# An antibody Fv on the helical face of FliT

The binder covers one face of a helix near the N terminus of Pantoea flagellar protein FliT, along with nearby loops and helices. This surface mixes small and hydrophobic side chains with a few charged ones. All structures and outcomes here are computed, and none is measured.

Target sequence: MHSQQVSINVYALAIRKLAAAHQTGEDLSDVKHQVDAVIQAMKEEMAVDKMVQIEMWGELLTILDSCSRNTAHPSWITVINHARYRVKSRKNTAVQYYRQISA

Starting Fv: VH: QVQLQQWGAGLLKPSETLSLTCGVYGESLGNHIWSWVRQPPGKRLEWIGEIFSIGLPLYHPSLKSRVTISLDMSKNQFSLNLTSVTAADTAVYFCARQGTDIDAPQDPWGQGTLVTVSS VL: DIQMTQSPSFVSASVGDRVTITCRASQGYDNEVAWYQQKPGKAPKLVIYAASNLQSGVPSRFSGSGSGTEFTLTISSLQPEDFATYYCQHYLFYGSFGQGTKLEIK

Predicted starting complex, target first:
Amino acid sequence: MHSQQVSINVYALAIRKLAAAHQTGEDLSDVKHQVDAVIQAMKEEMAVDKMVQIEMWGELLTILDSCSRNTAHPSWITVINHARYRVKSRKNTAVQYYRQISA
Amino acid sequence: QVQLQQWGAGLLKPSETLSLTCGVYGESLGNHIWSWVRQPPGKRLEWIGEIFSIGLPLYHPSLKSRVTISLDMSKNQFSLNLTSVTAADTAVYFCARQGTDIDAPQDPWGQGTLVTVSS
Amino acid sequence: DIQMTQSPSFVSASVGDRVTITCRASQGYDNEVAWYQQKPGKAPKLVIYAASNLQSGVPSRFSGSGSGTEFTLTISSLQPEDFATYYCQHYLFYGSFGQGTKLEIK
């Protein structure tokens, strides 16, 4: 049942550093692509249990929600919100699958 | 208790490739960030880049075209390659760990390796 | 790119003095600023992280403060072993280091 808590922090920090890279001039399209790759890497590391996956996505989303509230820089916010949208999408997919096997 | 030990060739000719390795002892590479920093003689510390244990590298824009940082999970090592060196690349090179907590900076550091690019 | 500008570049001070070193970031942001002490021939040693947190094993005479664009390192009562060069770093933005402050003890 473990993706490690440290594993979630690694993904969150990677996303924060990508937001910082865009704020300092990296192309937005390239940064969004890298954010998507980070989220995909997290998905590939996850446990098979869908409830555990839902919980892990929820934890990452909580961290990203905190990052969004704590900065006013538009370039940063744009990347964090892209990441939040993608994580919400992954979580929703896991919830839908869980409902299918539980129904 | 985490210790970083680094090694590699210290004398290069112009146009050669700098190659350094950092071994990590007391902890796995997983769930961390692994970085390289250099210090030209008498000058400031210069951040070169880092690699996340998940495989994402980030490089300083001024070096991005010449630098590669890699992980070897089976040996618990990470490495630096810097291509097409010139005298401007002469420096002491350090490896370091960055923690994955939001507030963790680089600690600990390796012992340093002087790399000299001669003419 | 984040520029970290330290001042002063050089300090000459006596044992027991209070020393303050300032670091300015070119953009205001999170408080992910570290201070390092480096002695000749050695790797940098972490002193302060997250602008104000004292690293374990570092004497309590060291303190950090600041937010946004301006950060300070203070040594409240300078000791002979504090002779070193001090660097600030913003460790979120490409690990940007300041140019260093060389502290000499008279």
């Amino acid at each position: 049942m473990h993706s490690q808590q440290v594993s979630i922090n690694v993904y969150a920090l990677a996303i924060r550093k990508l937001a910082a890279a865009h704020q300092t001039g990296e192309d937005l399209s390239d940064v969004k692509h890298q954010v998507d790759a980070v989220i995909q890497a997290m998905k590939e590391e996850m446990a098979v249990d869908k409830m555990v996956q839902i919980e892990m996505w929820g934890e990452l989303l909580t961290i990203l929600d905190s990052c969004s509230r704590n900065t006013a820089h538009p370039s940063w916010i744009t990347v964090i919100n892209h990441a939040r949208y993608r994580v919400k999408s992954r979580k929703n997919t896991a919830v839908q699958y869980y409902r299918q096997i539980s129904a | 208790q985490v210790q970083l030990q680094q090694w590699g060739a210290g004398l290069l000719k112009p146009s050669e490739t700098l190659s350094l390795t950092c071994g990590v002892y007391g902890e796995s590479l997983g769930n961390h960030i692994w970085s390289w920093v250099r210090q030209p003689p008498g000058k400031r510390l210069e951040w070169i880049g880092e690699i996340f244990s998940i495989g994402l590298p980030l490089y300083h824009p001024s070096l991005k075209s010449r630098v590669t940082i890699s992980l070897d999970m089976s040996k618990n090592q990470f490495s630096l390659n810097l291509t097409s060196v010139t005298a401007a690349d002469t420096a002491v090179y350090f490896c370091a760990r960055q923690g994955t907590d939001i507030d963790a900076p680089q600690d600990p550091w390796g012992q340093g390796t002087l790399v000299t690019v001669s003419s | 790119d984040i520029q970290m500008t330290q001042s002063p570049s050089f300090v000459s001070a006596s044992v027991g003095d209070r020393v303050t070193i300032t670091c300015r970031a070119s953009q205001g942001y999170d408080n992910e600023v570290a201070w390092y002490q480096q002695k000749p021939g050695k790797a940098p040693k972490l002193v302060i992280y997250a602008a104000s947190n004292l690293q374990s094993g570092v004497p309590s005479r060291f303190s950090g403060s600041g937010s946004g664009t301006e950060f300070t390192l203070t040594i409240s009562s300078l000791q002979p072993e504090d002779f070193a060069t001090y660097y600030c770093q913003h460790y979120l933005f490409y690990g940007s280091f300041g140019q260093g402050t060389k502290l000499e003890i008279k």

Numbering runs sequentially along each chain, not by an antibody scheme. Binder residues are marked VH or VL, and unmarked residues belong to the target.

## The middle of the helix

The first design is VH Glu50Asp + Leu58Ile. Both original residues pack against Lys17, and VH Glu50 also forms a salt bridge with it. Predicted affinity worsens. No reliable pose emerges; the shorter aspartate may fall short of the lysine, though either replacement could be responsible.

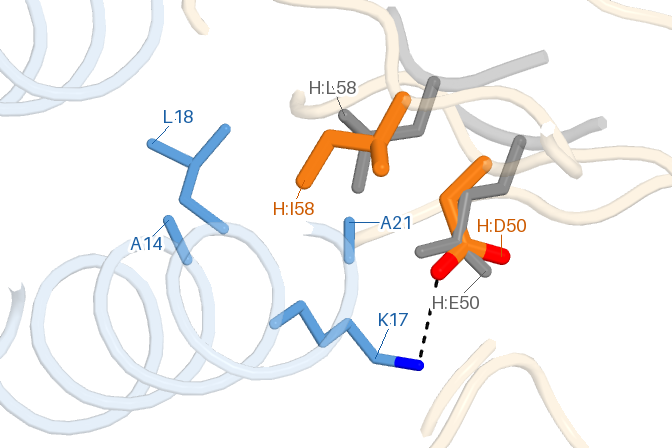
VH Glu50Asp + Leu58Ile near target Lys17 and Leu18, with old side chains gray, new ones orange and target residues blue. The close-ups each come from a single predicted structure, whose polar contacts are dashed; the text goes by what most predictions agree on, which may be fewer bonds.

VH Ile102Leu changes a CDR-H3 residue resting on Arg16. The computed consequence for complex formation is about nil. Leucine only brushes Asn9 and Ile63, suggesting that the original packing contributes little. The starting Fv remains the running best.

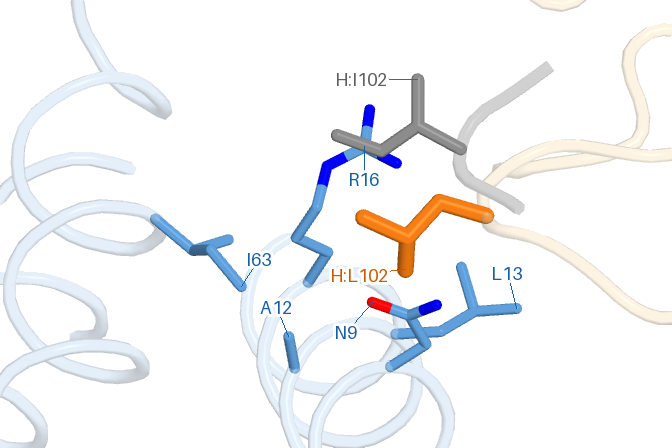
VH Ile102Leu beside target Asn9, Arg16 and Ile63.

In VH Phe52Tyr + Asp101Tyr, the original phenylalanine lies against Leu13, Ala14 and Lys17, while the aspartate grazes Asn9. The pair severely compromises predicted affinity. The complex cannot be placed with confidence. Burying a hydroxyl against the helix could be costly, as could the added bulk at VH 101.

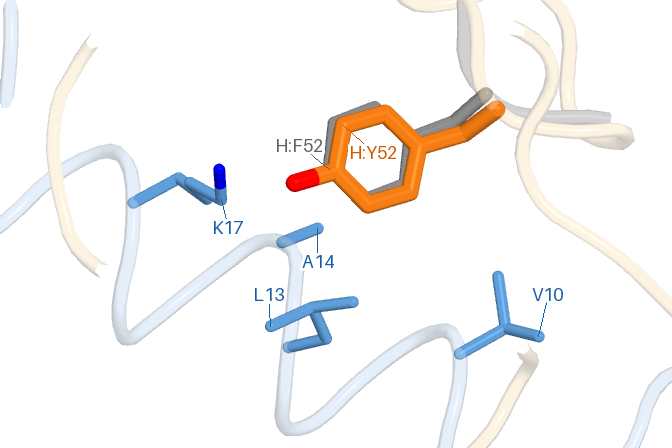
VH Phe52Tyr among target Leu13, Ala14 and Lys17.

## CDR-H3 and the VL loops

VH Thr100Met + VL Tyr29Trp replaces a threonine packed against Val6, Asn9 and Val10, and a tyrosine that contacts Trp76 and hydrogen-bonds to Gln23. This binder is modelled to engage less tightly than the running best. Tryptophan adds contacts with Thr71 and His73 but loses the hydrogen bond, and methionine makes only glancing contact. Either loss might outweigh the wider aromatic surface.

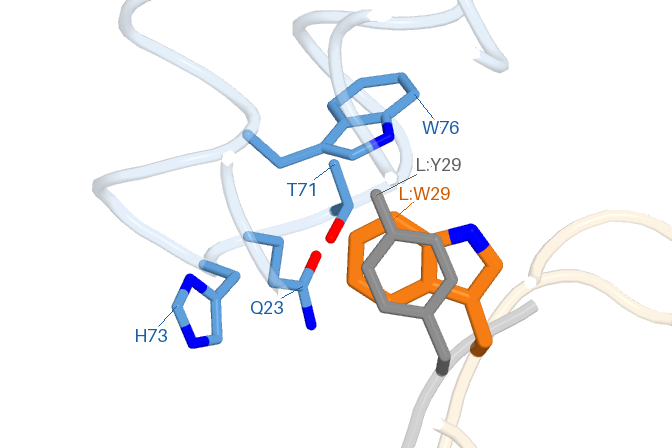
VL Tyr29Trp with target Gln23, Thr71, His73 and Trp76.

VH Thr100Asp + VL Asp30Tyr alters the same threonine and an aspartate salt-bridged to Arg16. The interface is expected to become much weaker. With no dependable pose, one can only suspect the charge placed beside two valines, the lost salt bridge, or both.

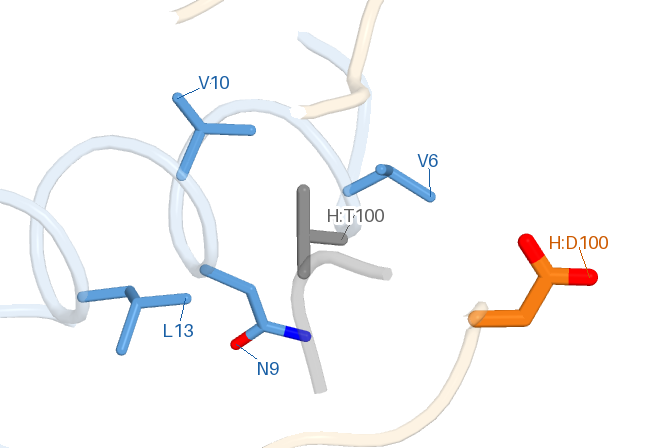
VH Thr100Asp, laid onto the earlier design's pose, near target Val6, Asn9 and Val10.

VL Leu92Ile + Phe93Tyr changes neighbors in CDR-L3. The leucine nestles among Arg16, Lys17, Ala20 and Trp76, and the phenylalanine covers Ala20 and Gln23. Next to the running best, predicted binding is far worse. The pose is unresolved, hinting that this patch is sensitive even to a shifted branch or an added hydroxyl.

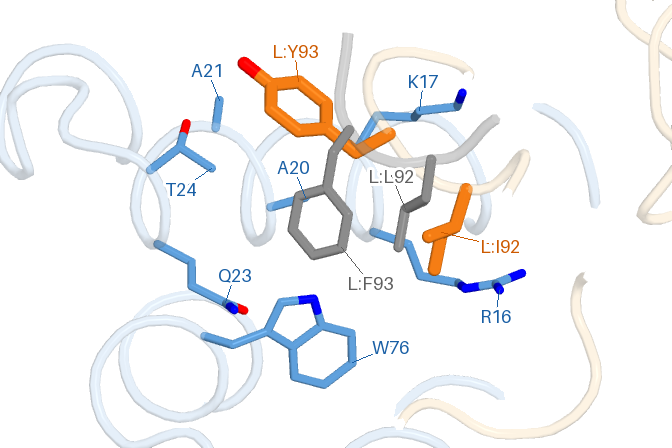
VL Leu92Ile + Phe93Tyr against target Arg16, Lys17, Ala20, Gln23 and Trp76.

VH Thr100Ala + VL Tyr94Gly trims the threonine by the valines and a tyrosine that lies on Ala21 and hydrogen-bonds to Glu26. Computed affinity declines. Alanine keeps only Val10, and glycine has no lasting contact. The VH Lys64 salt bridge to Glu26 and the VL Gln27 hydrogen bond to Gln23 also disappear. New hydrogen bonds to His73 and Lys17 apparently cannot compensate.

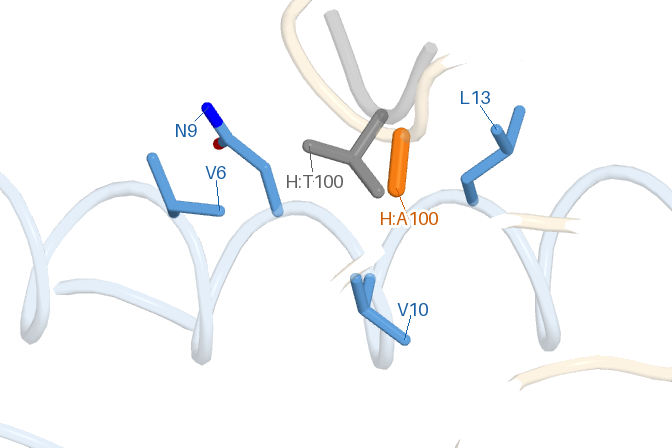
VH Thr100Ala near target Val6, Asn9 and Val10.

VL Leu92Tyr changes only the leucine between the helix and Trp76. The predicted result is a large loss. No trustworthy pose is found, plausibly because the site needs leucine's particular shape and cannot accommodate a rigid ring.

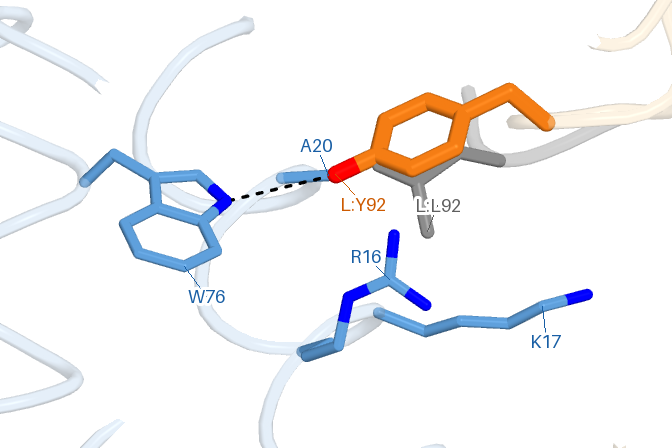
VL Leu92Tyr among target Arg16, Lys17, Ala20 and Trp76.

## The VH loops and the surroundings of Arg16

VH Phe52Trp + Leu58Ser revisits the ring over Leu13, Ala14 and Lys17, and the leucine flanking that lysine. These replacements sharply reduce expected affinity. The binding geometry is uncertain: tryptophan may crowd the helix, while serine offers little hydrophobic cover.

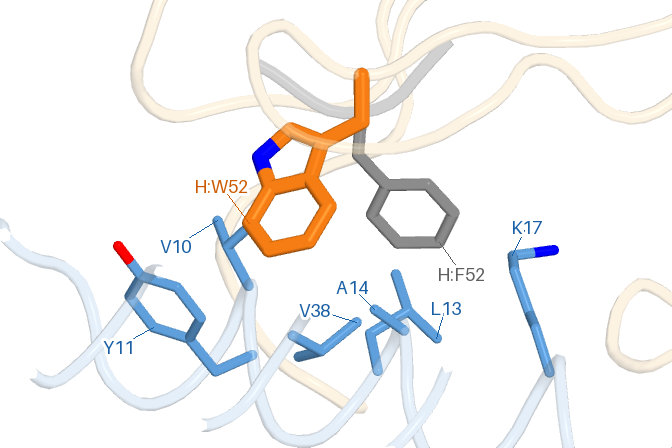
VH Phe52Trp with target Val10, Leu13, Ala14 and Lys17.

VH Ser53Ile + Thr100Pro replaces a serine that skims Val10 and the threonine packed against Val6, Asn9 and Val10. The variant is predicted to engage far less tightly. It has no convincing pose, perhaps because proline distorts CDR-H3 or isoleucine lacks room.

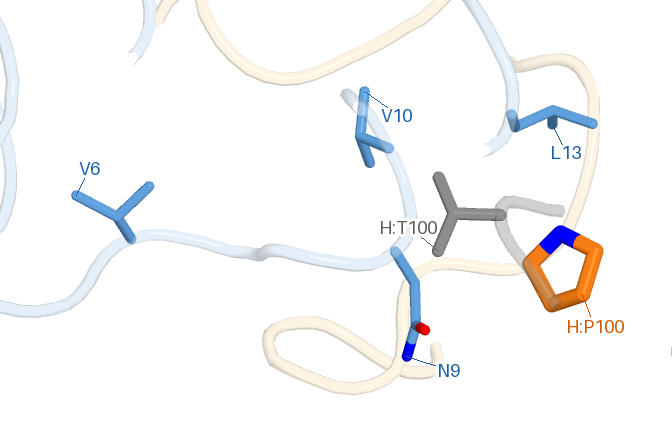
VH Thr100Pro beside target Val6, Asn9 and Val10.

In VH Ile54Pro + Asp103Phe, the original isoleucine contacts Tyr11 and Val38, while the aspartate has no persistent partner. The modelled interface becomes stronger, and this design becomes the running best. Proline rests on Ala41, and phenylalanine grazes Arg16. VH Asn31 gains a hydrogen bond to Tyr11 and VH Ile33 adds Val10 and Ala14, although VL Tyr29 leaves Trp76. The VH loops may be seated better, but neither replacement can claim the credit alone.

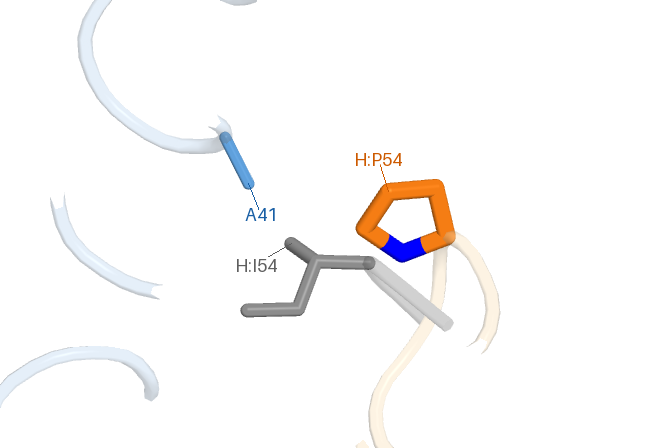
VH Ile54Pro beside target Ala41, with the old binder laid onto the new pose.

VH Ser28Gln + VL Asp30Pro changes a serine with no regular contact and the aspartate paired with Arg16. Against the new running best, computed binding is worse. Glutamine finds no partner, and proline trades the salt bridge for packing on Trp76, an exchange that may not pay in this setting.

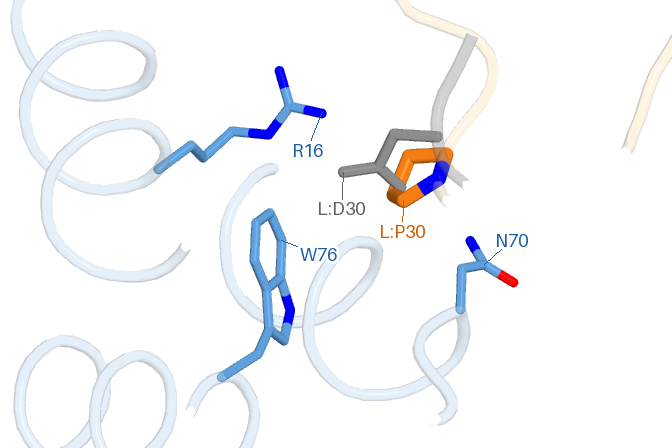
VL Asp30Pro near target Arg16 and Trp76.

VH His32Pro replaces a CDR-H1 residue that only skims Val10. Predicted affinity falls steeply. No firm pose remains. So light a contact hardly explains this; proline may instead disturb the loop carrying the interface residues VH Asn31 and Ile33.

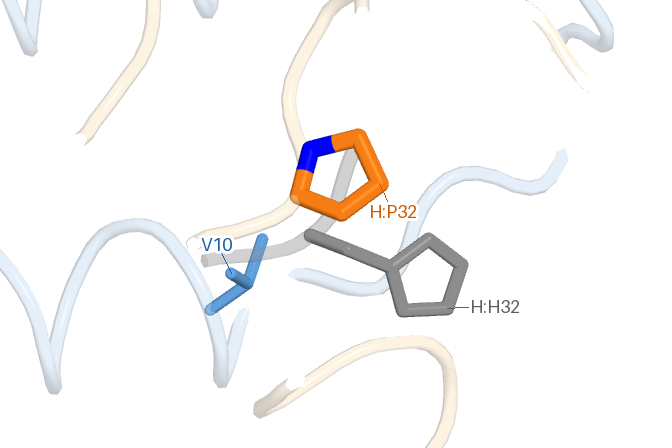
VH His32Pro next to target Val10.

## CDR-L3 and the edges of the interface

VL Tyr94Phe removes the hydroxyl from the ring that lies on Ala21 and hydrogen-bonds to Glu26. The computed effect on complex formation is a loss. Phenylalanine keeps Ala21, but the hydrogen bond is gone, probably at some cost here. VH Ile102 also loses contact with Asn9.

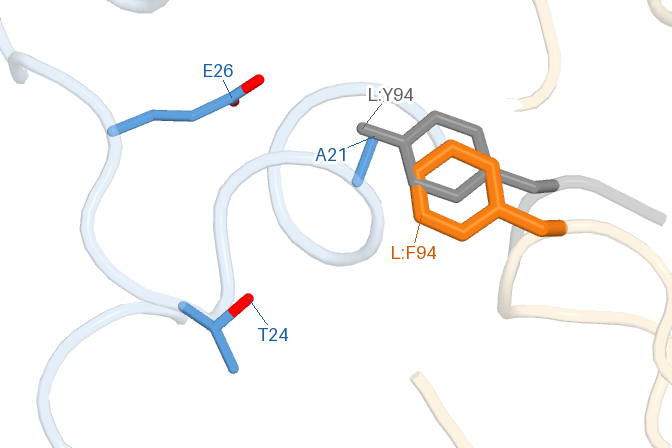
VL Tyr94Phe with target Ala21, Thr24 and Glu26.

VL Asp30Pro + Tyr94Phe combines two earlier replacements, removing the salt bridge to Arg16 and the hydrogen bond to Glu26. Together they boost predicted affinity, and both carry forward in the running best. Proline packs against Trp76, and phenylalanine now reaches Glu26 as well as Ala21, while VH Ile102 releases Arg16. Each replacement previously appeared in a losing design, so their effects seem to depend on context. The contacts do not fully explain why.

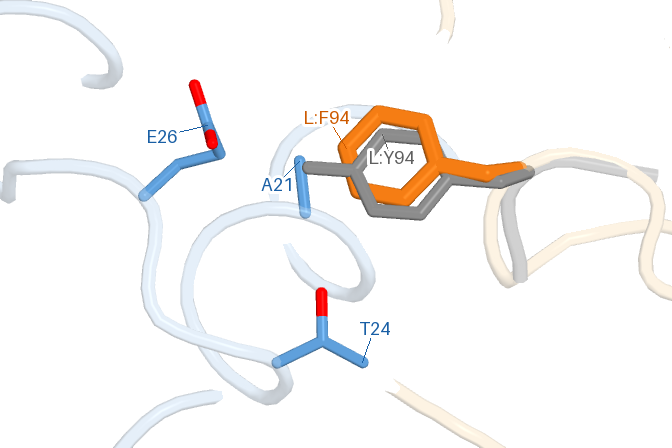
VL Tyr94Phe, in the design also carrying VL Asp30Pro, near target Ala21 and Glu26.

VH Phe103Gly removes a ring that packs against Arg16 in the running best. This binder is expected to engage more tightly, and it becomes the running best. Glycine only brushes Leu13, but VH Asn31 gains packing with Val6 and Ser7 and a hydrogen bond to the Ser7 backbone. Less bulk or more flexibility in CDR-H3 may let VH settle against the target's N-terminal loop.

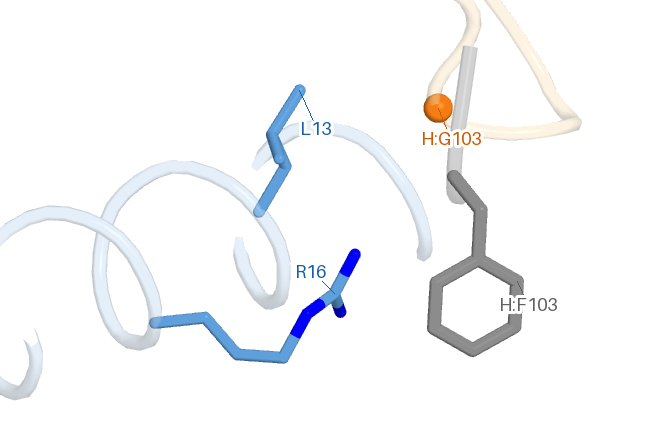
VH Phe103Gly near target Leu13 and Arg16.

VL Phe93Tyr, now alone, adds a hydroxyl to the ring covering Ala20, Gln23 and Thr24. The computed interface becomes much weaker. Tyrosine keeps those contacts and even hydrogen-bonds to Gln23, yet VH Asn31 loses Val6 and its hydrogen bond to the Gln5 backbone. A local gain may therefore shift the binder at a distant site's expense.

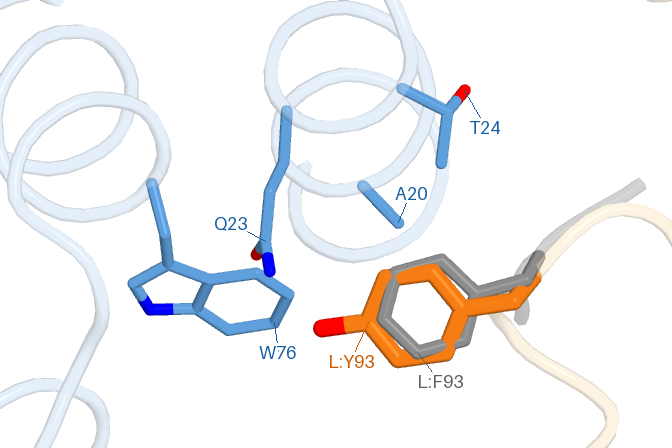
VL Phe93Tyr against target Ala20, Gln23 and Thr24.

VH Ile102Leu + VL Phe94His changes an isoleucine now grazing Asn9 and the ring on Ala21 and Glu26. Next to the running best, predicted binding is far worse. Leucine still grazes Asn9, while histidine leaves both partners to pack against and hydrogen-bond to Thr24. VH Asn31 loses Val6 and its backbone hydrogen bonds to Gln5 and Ser7. Histidine is the likelier cause, since the leucine was neutral earlier, albeit in a different background.

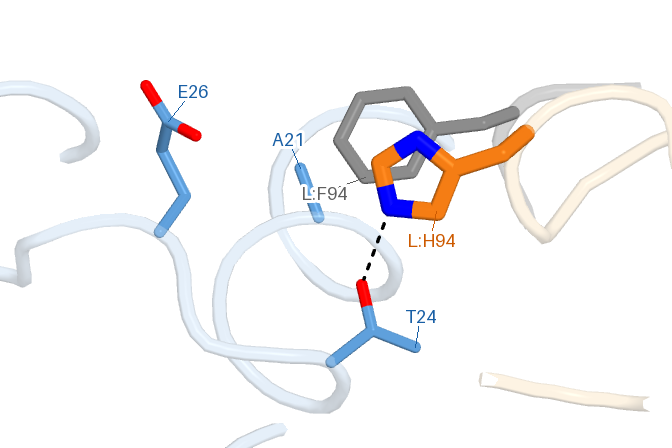
VL Phe94His with target Ala21, Thr24 and Glu26.

## What the FliT surface favors

The best design overall carries VH Ile54Pro + Asp103Gly and VL Asp30Pro + Tyr94Phe. It has a confidently modelled interface and is predicted to bind far better than the starting Fv.

Final Fv: VH: QVQLQQWGAGLLKPSETLSLTCGVYGESLGNHIWSWVRQPPGKRLEWIGEIFSPGLPLYHPSLKSRVTISLDMSKNQFSLNLTSVTAADTAVYFCARQGTDIGAPQDPWGQGTLVTVSS VL: DIQMTQSPSFVSASVGDRVTITCRASQGYPNEVAWYQQKPGKAPKLVIYAASNLQSGVPSRFSGSGSGTEFTLTISSLQPEDFATYYCQHYLFFGSFGQGTKLEIK

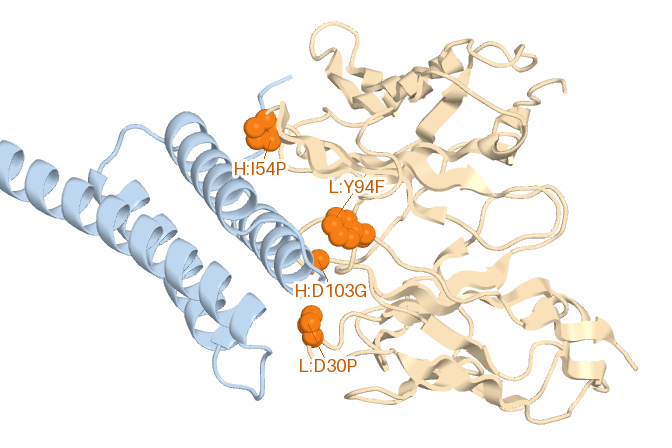
The final complex, with the target pale blue, the binder pale orange and side chains that differ from the start as orange spheres.

The predictions favor closely fitted hydrophobic side chains along the helix: VH Ile33 and Phe52 over the stretch from Val10 to Lys17, VL Leu92 between Arg16, Lys17 and Trp76, and VL Phe93 over Ala20. Polar partners frame this core. VH Glu50 pairs with Lys17, VL Glu32 with Arg16 and VH Lys64 with Glu26, while VH Asn31 hydrogen-bonds to the N-terminal loop's backbone.

At the edges, the predictions favor glycine over phenylalanine at VH 103, proline at VH 54 (tested only in a pair), and VL Pro30 together with VL Phe94. They argue against tyrosine at VL 92 or 93 and proline at VH 32. VH Glu50, Phe52, Leu58 and Thr100 also look worth keeping, though each was changed only alongside another residue. An added hydrogen bond is no guarantee of a predicted gain, so judge each replacement by the whole interface.